The surface that the binder covers is a run of loops near the amino terminus of a pentapeptide repeat-containing protein from Paenibacillus, where hydrophobic side chains are interspersed with charged and small polar ones. A 65-residue minibinder meets it with four strands and their adjoining loops.

Target sequence: MYFSEIDLSGIDLSNKDLTSAILPEVIFRGANLQNVSFNYSNLASCDFFMANLENAQLVKAIADYADFENARMQNSNLFRTTFIESNLTNADLTRANLEKALFSEANLENAILINVNITNASISKCRVKGINLQGALGIESIQADWIDIGKKGDPKRLVGKDVLNWLVENAYRL

Starting binder sequence: MTKEEVKKYVEENLDELIKKADDVDTHEKDGDKYLILFFKNGMIVIVEDKDGDMNPYVFKFAIKQ

Computed backbone of the complex, before any changes:
Amino acid sequence: MYFSEIDLSGIDLSNKDLTSAILPEVIFRGANLQNVSFNYSNLASCDFFMANLENAQLVKAIADYADFENARMQNSNLFRTTFIESNLTNADLTRANLEKALFSEANLENAILINVNITNASISKCRVKGINLQGALGIESIQADWIDIGKKGDPKRLVGKDVLNWLVENAYRL
Amino acid sequence: MTKEEVKKYVEENLDELIKKADDVDTHEKDGDKYLILFFKNGMIVIVEDKDGDMNPYVFKFAIKQ
Repeated sequence: MYFSEIDLSGIDLSNKDLTSAILPEVIFRGANLQNVSFNYSNLASCDFFMANLENAQLVKAIADYADFENARMQNSNLFRTTFIESNLTNADLTRANLEKALFSEANLENAILINVNITNASISKCRVKGINLQGALGIESIQADWIDIGKKGDPKRLVGKDVLNWLVENAYRL
Repeated sequence: MTKEEVKKYVEENLDELIKKADDVDTHEKDGDKYLILFFKNGMIVIVEDKDGDMNPYVFKFAIKQ
């Protein structure tokens, strides 16, 4: 189903129950999606630039290739959500539940993951420069083949134990 | 159904669809008017452009187990 390019920028769908909705390629720029349920939804390739997803439920949603740049996602439930090749640059995920979330190849540059639960999540092949993991739970269980801690255009791949060492240092840096 | 068939159906049955909807919202952006109809199994967004042309977008909700 292909209603790509429908522009719902700025729409207020706060508190709506869109569980299991099939909504690929929808534009939600700056939308108010507070407390929305997108549980089990297909949100692939959606544009959530600067959207307000505070307290949203995205349990087992597919958000692959979606753009969450500058999105507000505090207190969201992202349990088992997939974010393959998504853009989460500058997203605020403070206190989100990221348990078992899949971020393979996502851009997490400058993402705020303060006090998240990231137990058993995967960040393999992510860009992570500037990521803030202060207070995060479950860091030692994070799965990653490698992560990129470098600047845009100047990648620096970390592998093996260097990944965990870097993440722990990031999370407990004072 | 084709996009044209959906459009014709919505145009011919709009009042009934509004009556049957579980919830109705509106939105306006750049001169276009949006009517959002919520149903248990889906959502219909009807966009009326500046020329009065109405374009429906149907979003299905998957059946939960």

In the starting complex, the binder's Tyr34, Ile36, Phe38, Val45, Tyr57, Phe59 and Phe61 lie against the target's Phe3, Ile6, Leu8, Ile11, Leu13, Leu18, Ala21, Leu23 and Val26. Its first strand forms salt bridges with target Asp7 and Lys16.

All structures and binding effects here are model predictions, and experiments might show otherwise. Every change is made in the binder, and each mutant is compared with the baseline, the best design up to that point.

## Mutant 1: positions 29 and 38

Glutamine in place of Lys29 and threonine in place of Phe38, modelled against the target, give a large loss in affinity. Lys29 forms a salt bridge with target Asp7, and Phe38 rests on target Leu13, Lys16 and Leu18. The mutant cannot be placed reliably, but glutamine lacks the charge and threonine the broad hydrophobic face, so either could be responsible.

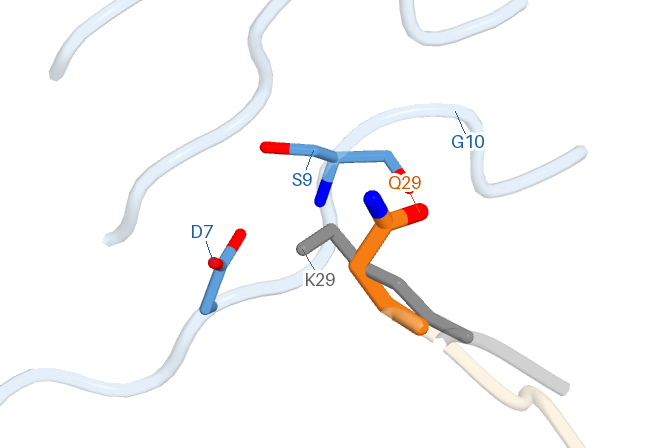
Glutamine in place of Lys29 near target Asp7, Ser9 and Gly10, with the old side chain gray, the new one orange and target residues blue. Only one of the repeated predictions is pictured each time, with dashes for its possible hydrogen bonds; the text follows the consensus of the predictions, so the two can differ.

## Mutant 2: positions 58 and 64

With lysine in place of Val58 and arginine in place of Lys64, the mutant looks like a far worse binder in the model. Val58 only grazes target Phe3, while Lys64 touches target Thr19. No dependable complex emerges, and these modest contacts do not explain so large a loss.

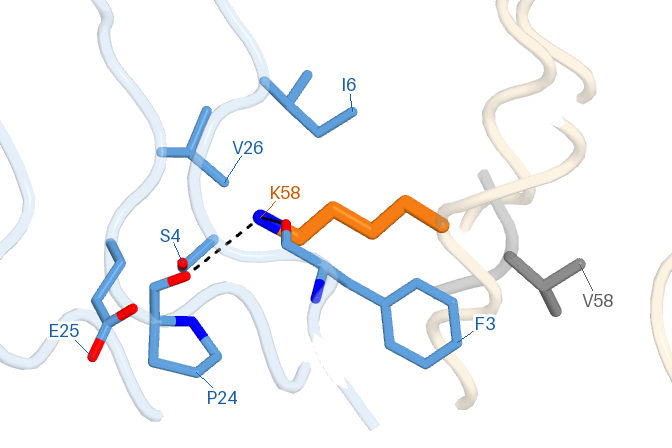
Lysine in place of Val58, near target Phe3, Ile6 and Val26.

## Mutant 3: positions 58 and 61

Leucine in place of Val58 and arginine in place of Phe61 are set against the baseline, and predicted binding is inferior. Phe61 covers target Leu18 and Ala21, a nonpolar patch that probably suits a charged group poorly. The mutant's position is uncertain, however, and the two changes are not separated.

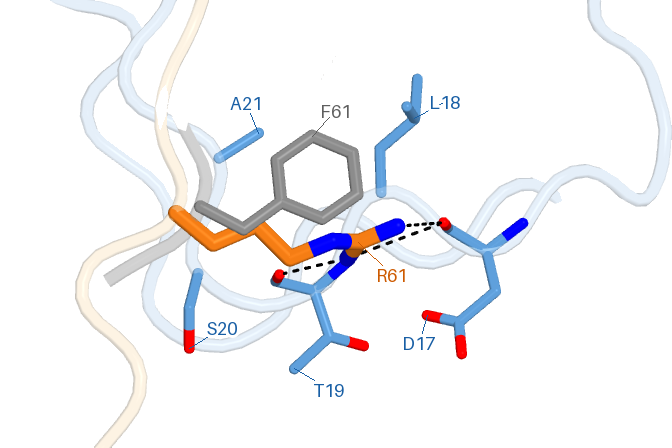
Arginine in place of Phe61, near target Leu18, Thr19 and Ala21.

## Mutant 4: positions 59 and 62

Per the model, leucine in place of Phe59 and glutamate in place of Ala62 probably lower affinity sharply. Phe59 spans target Ile6, Leu23 and Val26, and Ala62 makes a backbone hydrogen bond with target Ser20. With no reliable arrangement to inspect, both reduced hydrophobic coverage and disturbed backbone pairing are possible causes.

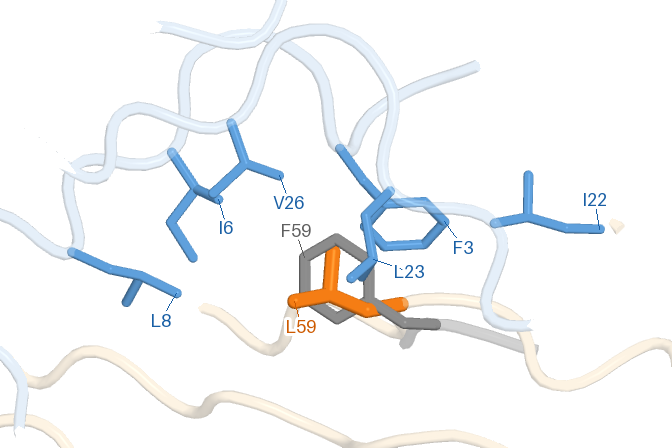
Leucine in place of Phe59, near target Ile6, Leu23 and Val26.

## Mutant 5: positions 27, 29 and 41

Glutamine in place of His27, isoleucine in place of Lys29 and serine in place of Asn41 yield a computed gain in affinity. His27 hydrogen-bonds to the backbone of target Ser9 and touches target Gly10 and Ile11, whereas Gln27 lies against target Asp12 and bonds to its backbone. Ile29 gives up the salt bridge with target Asp7 and settles on target Ile11. Position 41 makes no lasting contact in either form.

The binder's Asp25 also loses its salt bridge with target Lys16. The new hydrophobic contact and relocated hydrogen bond may outweigh these exposed ion pairs, although no single change can be credited. All three are carried forward.

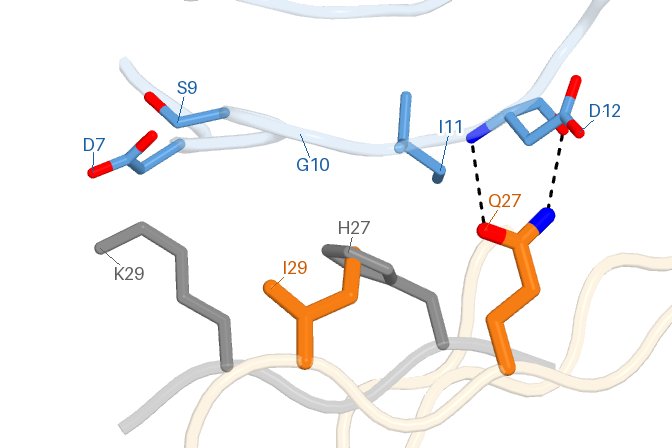
Glutamine in place of His27 and isoleucine in place of Lys29, near target Asp7, Ser9, Ile11 and Asp12.

## Mutant 6: positions 60 and 64

The mutant with proline in place of Lys60 and arginine in place of Lys64 looks like a better binder in the model. Pro60 keeps the backbone hydrogen bond with target Ile22 and adds packing against that residue, and its ring may also stiffen the strand's end. Lys64 touches target Tyr40 in the baseline, but Arg64 finds no steady partner.

The contacts point toward proline, without isolating it. Arginine's tolerance here also casts suspicion on Lys58 in mutant 2. Both changes join the baseline.

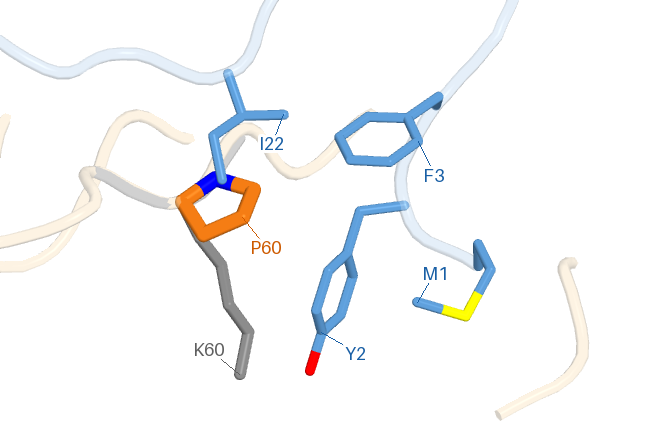
Proline in place of Lys60, near target Phe3 and Ile22.

## Mutant 7: positions 29 and 57

When leucine in place of Ile29 and arginine in place of Tyr57 are compared with the baseline, predicted binding is inferior. Leu29 still meets target Ile11 and adds target Gly10, while Arg57, like the tyrosine, touches target Ile6. The contacts offer no clear explanation, though an aromatic ring may cover isoleucine better than a flexible, charged chain.

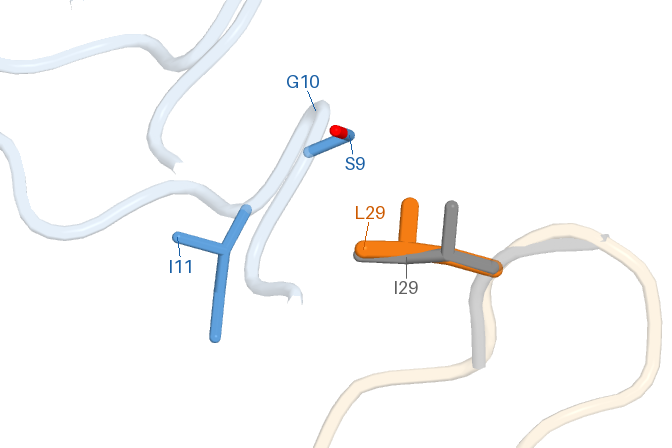
Leucine in place of Ile29, near target Ser9, Gly10 and Ile11.

## Mutant 8: positions 27 and 65

According to the model, arginine in place of Gln27 and glutamate in place of Gln65 probably reduce affinity greatly. Gln27 bonds to the backbone of target Asp12, whereas Gln65 has no regular partner. Arginine may be too long to preserve that geometry despite the nearby acid, but the mutant gives no trustworthy complex in which to check.

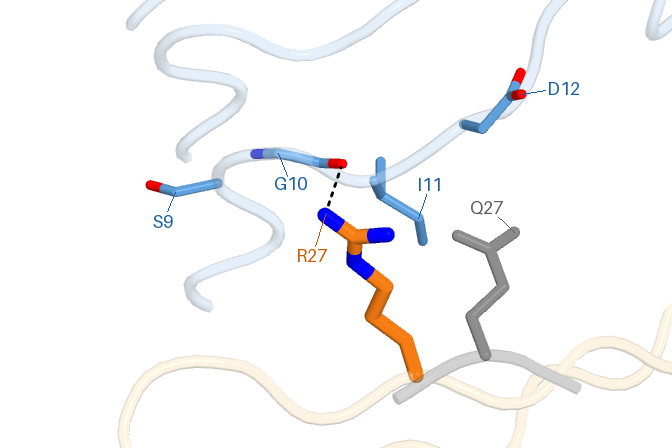
Arginine in place of Gln27, near target Gly10, Ile11 and Asp12.

## Mutant 9: positions 23 and 63

Glutamate in place of Asp23 and glycine in place of Ile63 bring a predicted gain in affinity. Glu23 retains the salt bridge with target Lys16, perhaps more comfortably with its longer reach. Neither residue at position 63 holds on to the target, but neighbouring Ala62 now lies against target Ile22, possibly because glycine frees the loop. Both changes are carried forward.

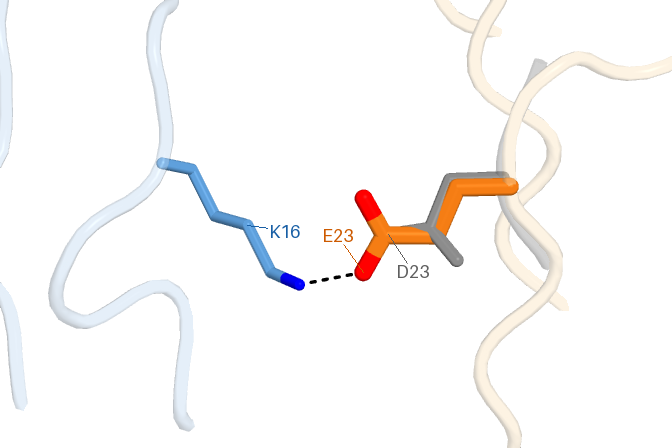
Glutamate in place of Asp23, near target Lys16.

## Mutant 10: positions 30, 54 and 55

With asparagine in place of Asp30, leucine in place of Met54 and threonine in place of Asn55, the modelled binder looks neither better nor worse. None of these positions engages the target consistently, before or after. Elsewhere, the binder's Lys3 gains contact with target Phe3 and its Val47 loses contact with target Ile6. The baseline stands.

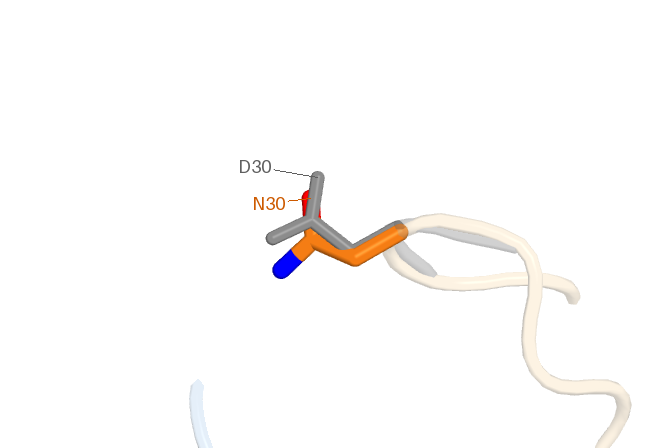
Asparagine in place of Asp30, with no target residue close enough to draw.

## Mutant 11: positions 39 and 47

Tyrosine in place of Phe39 and isoleucine in place of Val47 are set against the baseline, and predicted binding is indistinguishable. Position 39 remains without a stable contact, and Ile47 meets target Ile6 as valine does. The binder's Tyr34 loses its hydrogen bond to the backbone of target Asp7, at no evident net cost. Neither change is kept.

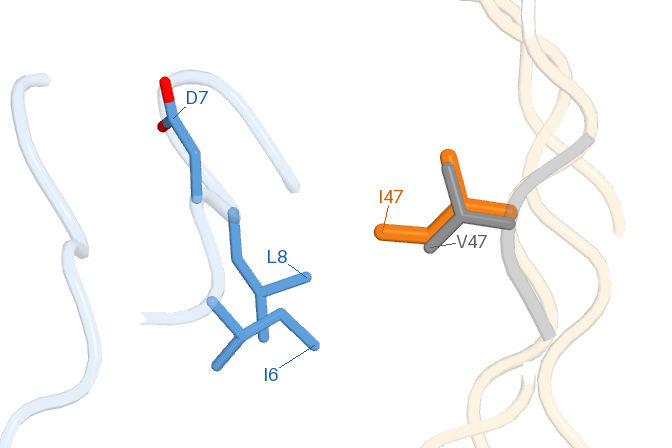
Isoleucine in place of Val47, near target Ile6, Asp7 and Leu8.

## Mutant 12: positions 47 and 54

Per the model, isoleucine in place of Val47 and leucine in place of Met54 probably leave affinity unaltered. Position 47 again rests on target Ile6, and position 54 again has no persistent partner. The extra carbon of isoleucine seems to be accommodated without benefit, and the baseline is unchanged.

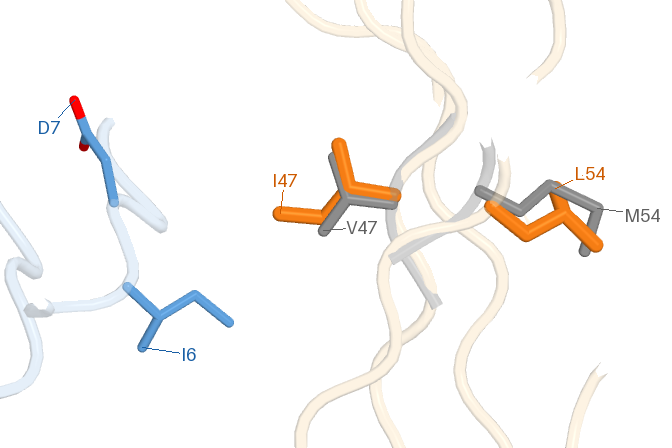
Isoleucine in place of Val47 and leucine in place of Met54, with target Ile6 and Asp7.

## Mutant 13: positions 51 and 58

Glutamate in place of Asp51 and leucine in place of Val58 produce essentially no change in computed affinity. Position 51 makes no steady contact either way. Val58 has none in this baseline, and leucine merely brushes target Met1 and Tyr2. Neither change is kept, but leucine's tolerance suggests that Arg61 drives the loss in mutant 3.

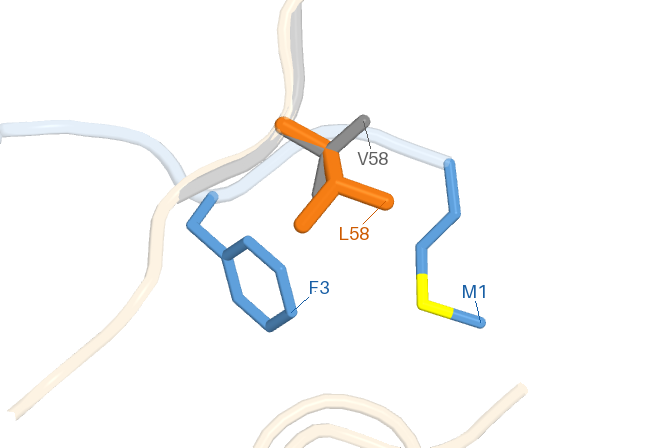
Leucine in place of Val58, near target Met1 and Phe3.

## Mutant 14: positions 23 and 38

The mutant with proline in place of Glu23 and leucine in place of Phe38 looks like a worse binder in the model. Proline cannot form the salt bridge with target Lys16. Leu38 loses target Leu13 and only skims target Lys16 and Leu18, so both changes plausibly loosen the same patch.

The binder's Ile36, Tyr57 and Phe59 pick up target Leu13, Tyr2 and Phe3, respectively, while its Val47 leaves target Ile6. This rearrangement apparently fails to compensate.

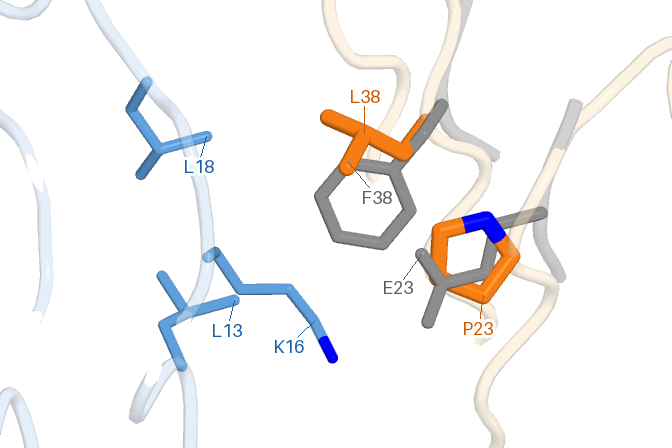
Leucine in place of Phe38 and proline in place of Glu23, near target Leu13, Lys16 and Leu18.

## Mutant 15: positions 29, 38 and 61

Valine in place of Ile29, with glutamate in place of both Phe38 and Phe61, is compared with the baseline, and predicted binding is far inferior. Ile29 lies on target Ile11, and both rings lie on target Leu18. No convincing complex forms. Stripping away the rings and bringing two carboxylates toward a leucine is the likeliest cause, although the shorter valine may contribute.

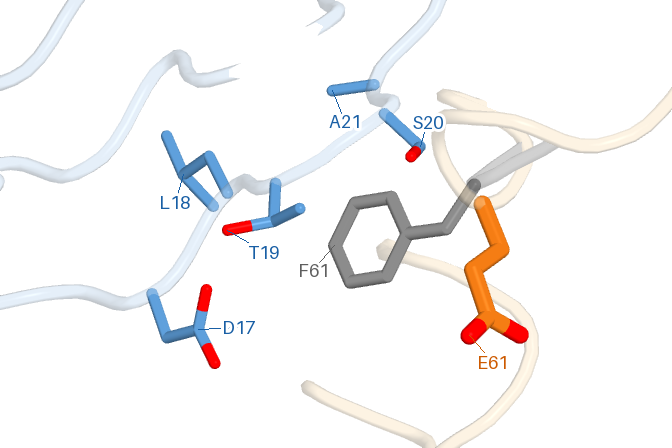
Glutamate in place of Phe61, laid onto the baseline's pose near target Asp17, Leu18 and Ala21.

## Mutant 16: positions 36 and 61

In the model, leucine in place of Ile36 and leucine in place of Phe61 probably lower affinity steeply. Leu36 still meets target Ile11, which the binder's Gln27 now touches too. Leu61 retains target Ala21 but no longer reaches target Leu18. Hydrophobicity alone thus seems insufficient at position 61, though a cost from altered branching at position 36 cannot be excluded.

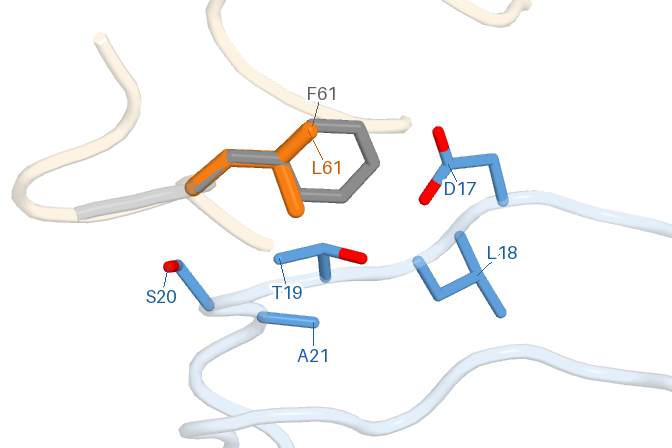
Leucine in place of Phe61, near target Leu18, Ser20 and Ala21.

## Mutant 17: positions 27 and 60

Asparagine in place of Gln27 and lysine in place of Pro60 give a large predicted loss in affinity. Asn27 still bonds to the backbone of target Asp12 and adds contact with target Ile11. Lys60 keeps the backbone bond to target Ile22 but loses proline's packing there.

The binder's Asp25 regains its salt bridge with target Lys16, while its Tyr34 loses the bond to target Asp7 and its Val47 leaves target Ile6. The result fits a benefit from proline, but the shorter amide could also pull the interface out of position.

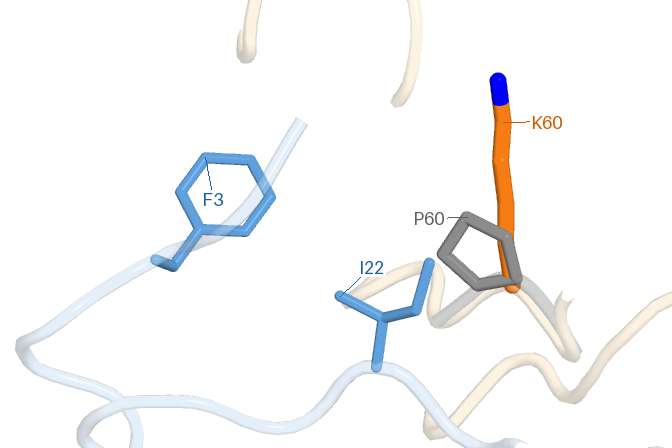
Lysine in place of Pro60, near target Phe3 and Ile22.

## Mutant 18: positions 23 and 27

With arginine in place of Glu23 and tryptophan in place of Gln27, the modelled mutant looks like a far worse binder. Its placement is unresolved. Arginine would set a positive charge against target Lys16, where glutamate forms a salt bridge, and tryptophan may be too bulky for glutamine's site beside target Asp12.

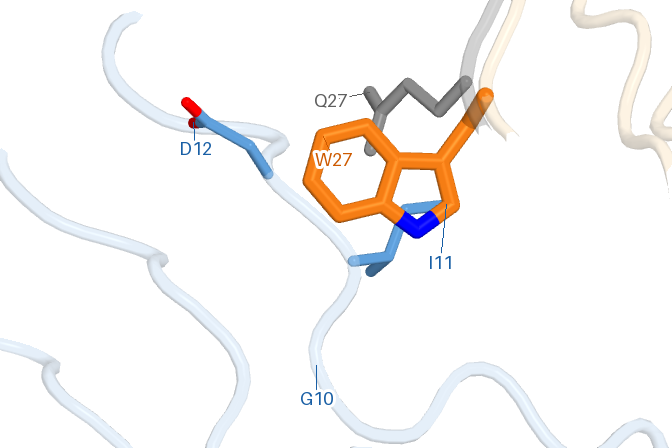
Tryptophan in place of Gln27, near target Gly10, Ile11 and Asp12.

## What the target asks of a binder

The best design is mutant 9, which accumulates Glu23, Gln27, Ile29, Ser41, Pro60, Gly63 and Arg64. It is predicted to bind far better than the start, with a confidently modelled interface. In this final complex Arg64 forms a salt bridge with target Asp17, a contact not seen when it is first introduced.

Final binder sequence: MTKEEVKKYVEENLDELIKKADEVDTQEIDGDKYLILFFKSGMIVIVEDKDGDMNPYVFPFAGRQ

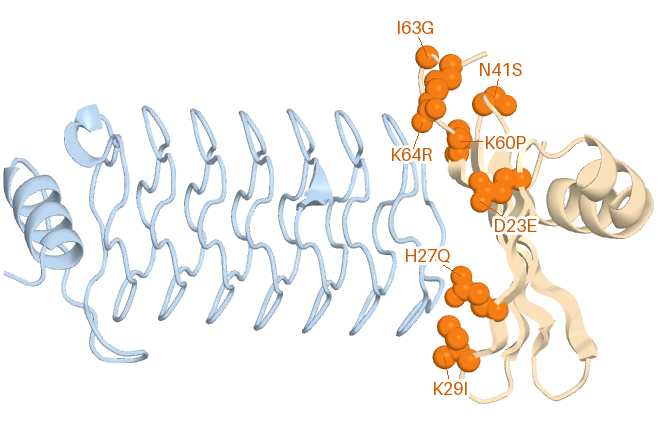
The whole final complex, with the target pale blue, the binder pale orange and the side chains that differ from the start as orange spheres.

The predictions favor broad hydrophobic coverage, although every mutant combines changes and individual preferences remain inferences. The binder's Phe38 and Phe61 share target Leu18, its Phe59 covers target Leu23 and Val26, and its Tyr57 meets target Ser4 and Ile6. Branched aliphatic side chains suit the remainder: isoleucine at positions 29 and 36 against target Ile11, and valine at 45 and valine or isoleucine at 47 against target Ile6.

Around this core, the predictions favor an acid at binder position 23 facing target Lys16, and glutamine at 27 bonding to the backbone of target Asp12. The binder's Pro60 and Ala62 pair with the backbone of target Ile22 and Ser20, and both pack against that isoleucine. Changes at peripheral positions such as 30, 51, 54 and 55 offer little. A design should avoid smaller or charged replacements for the aromatic residues at 38, 57, 59 and 61, loss of the acid at 23, and bulky side chains at 27.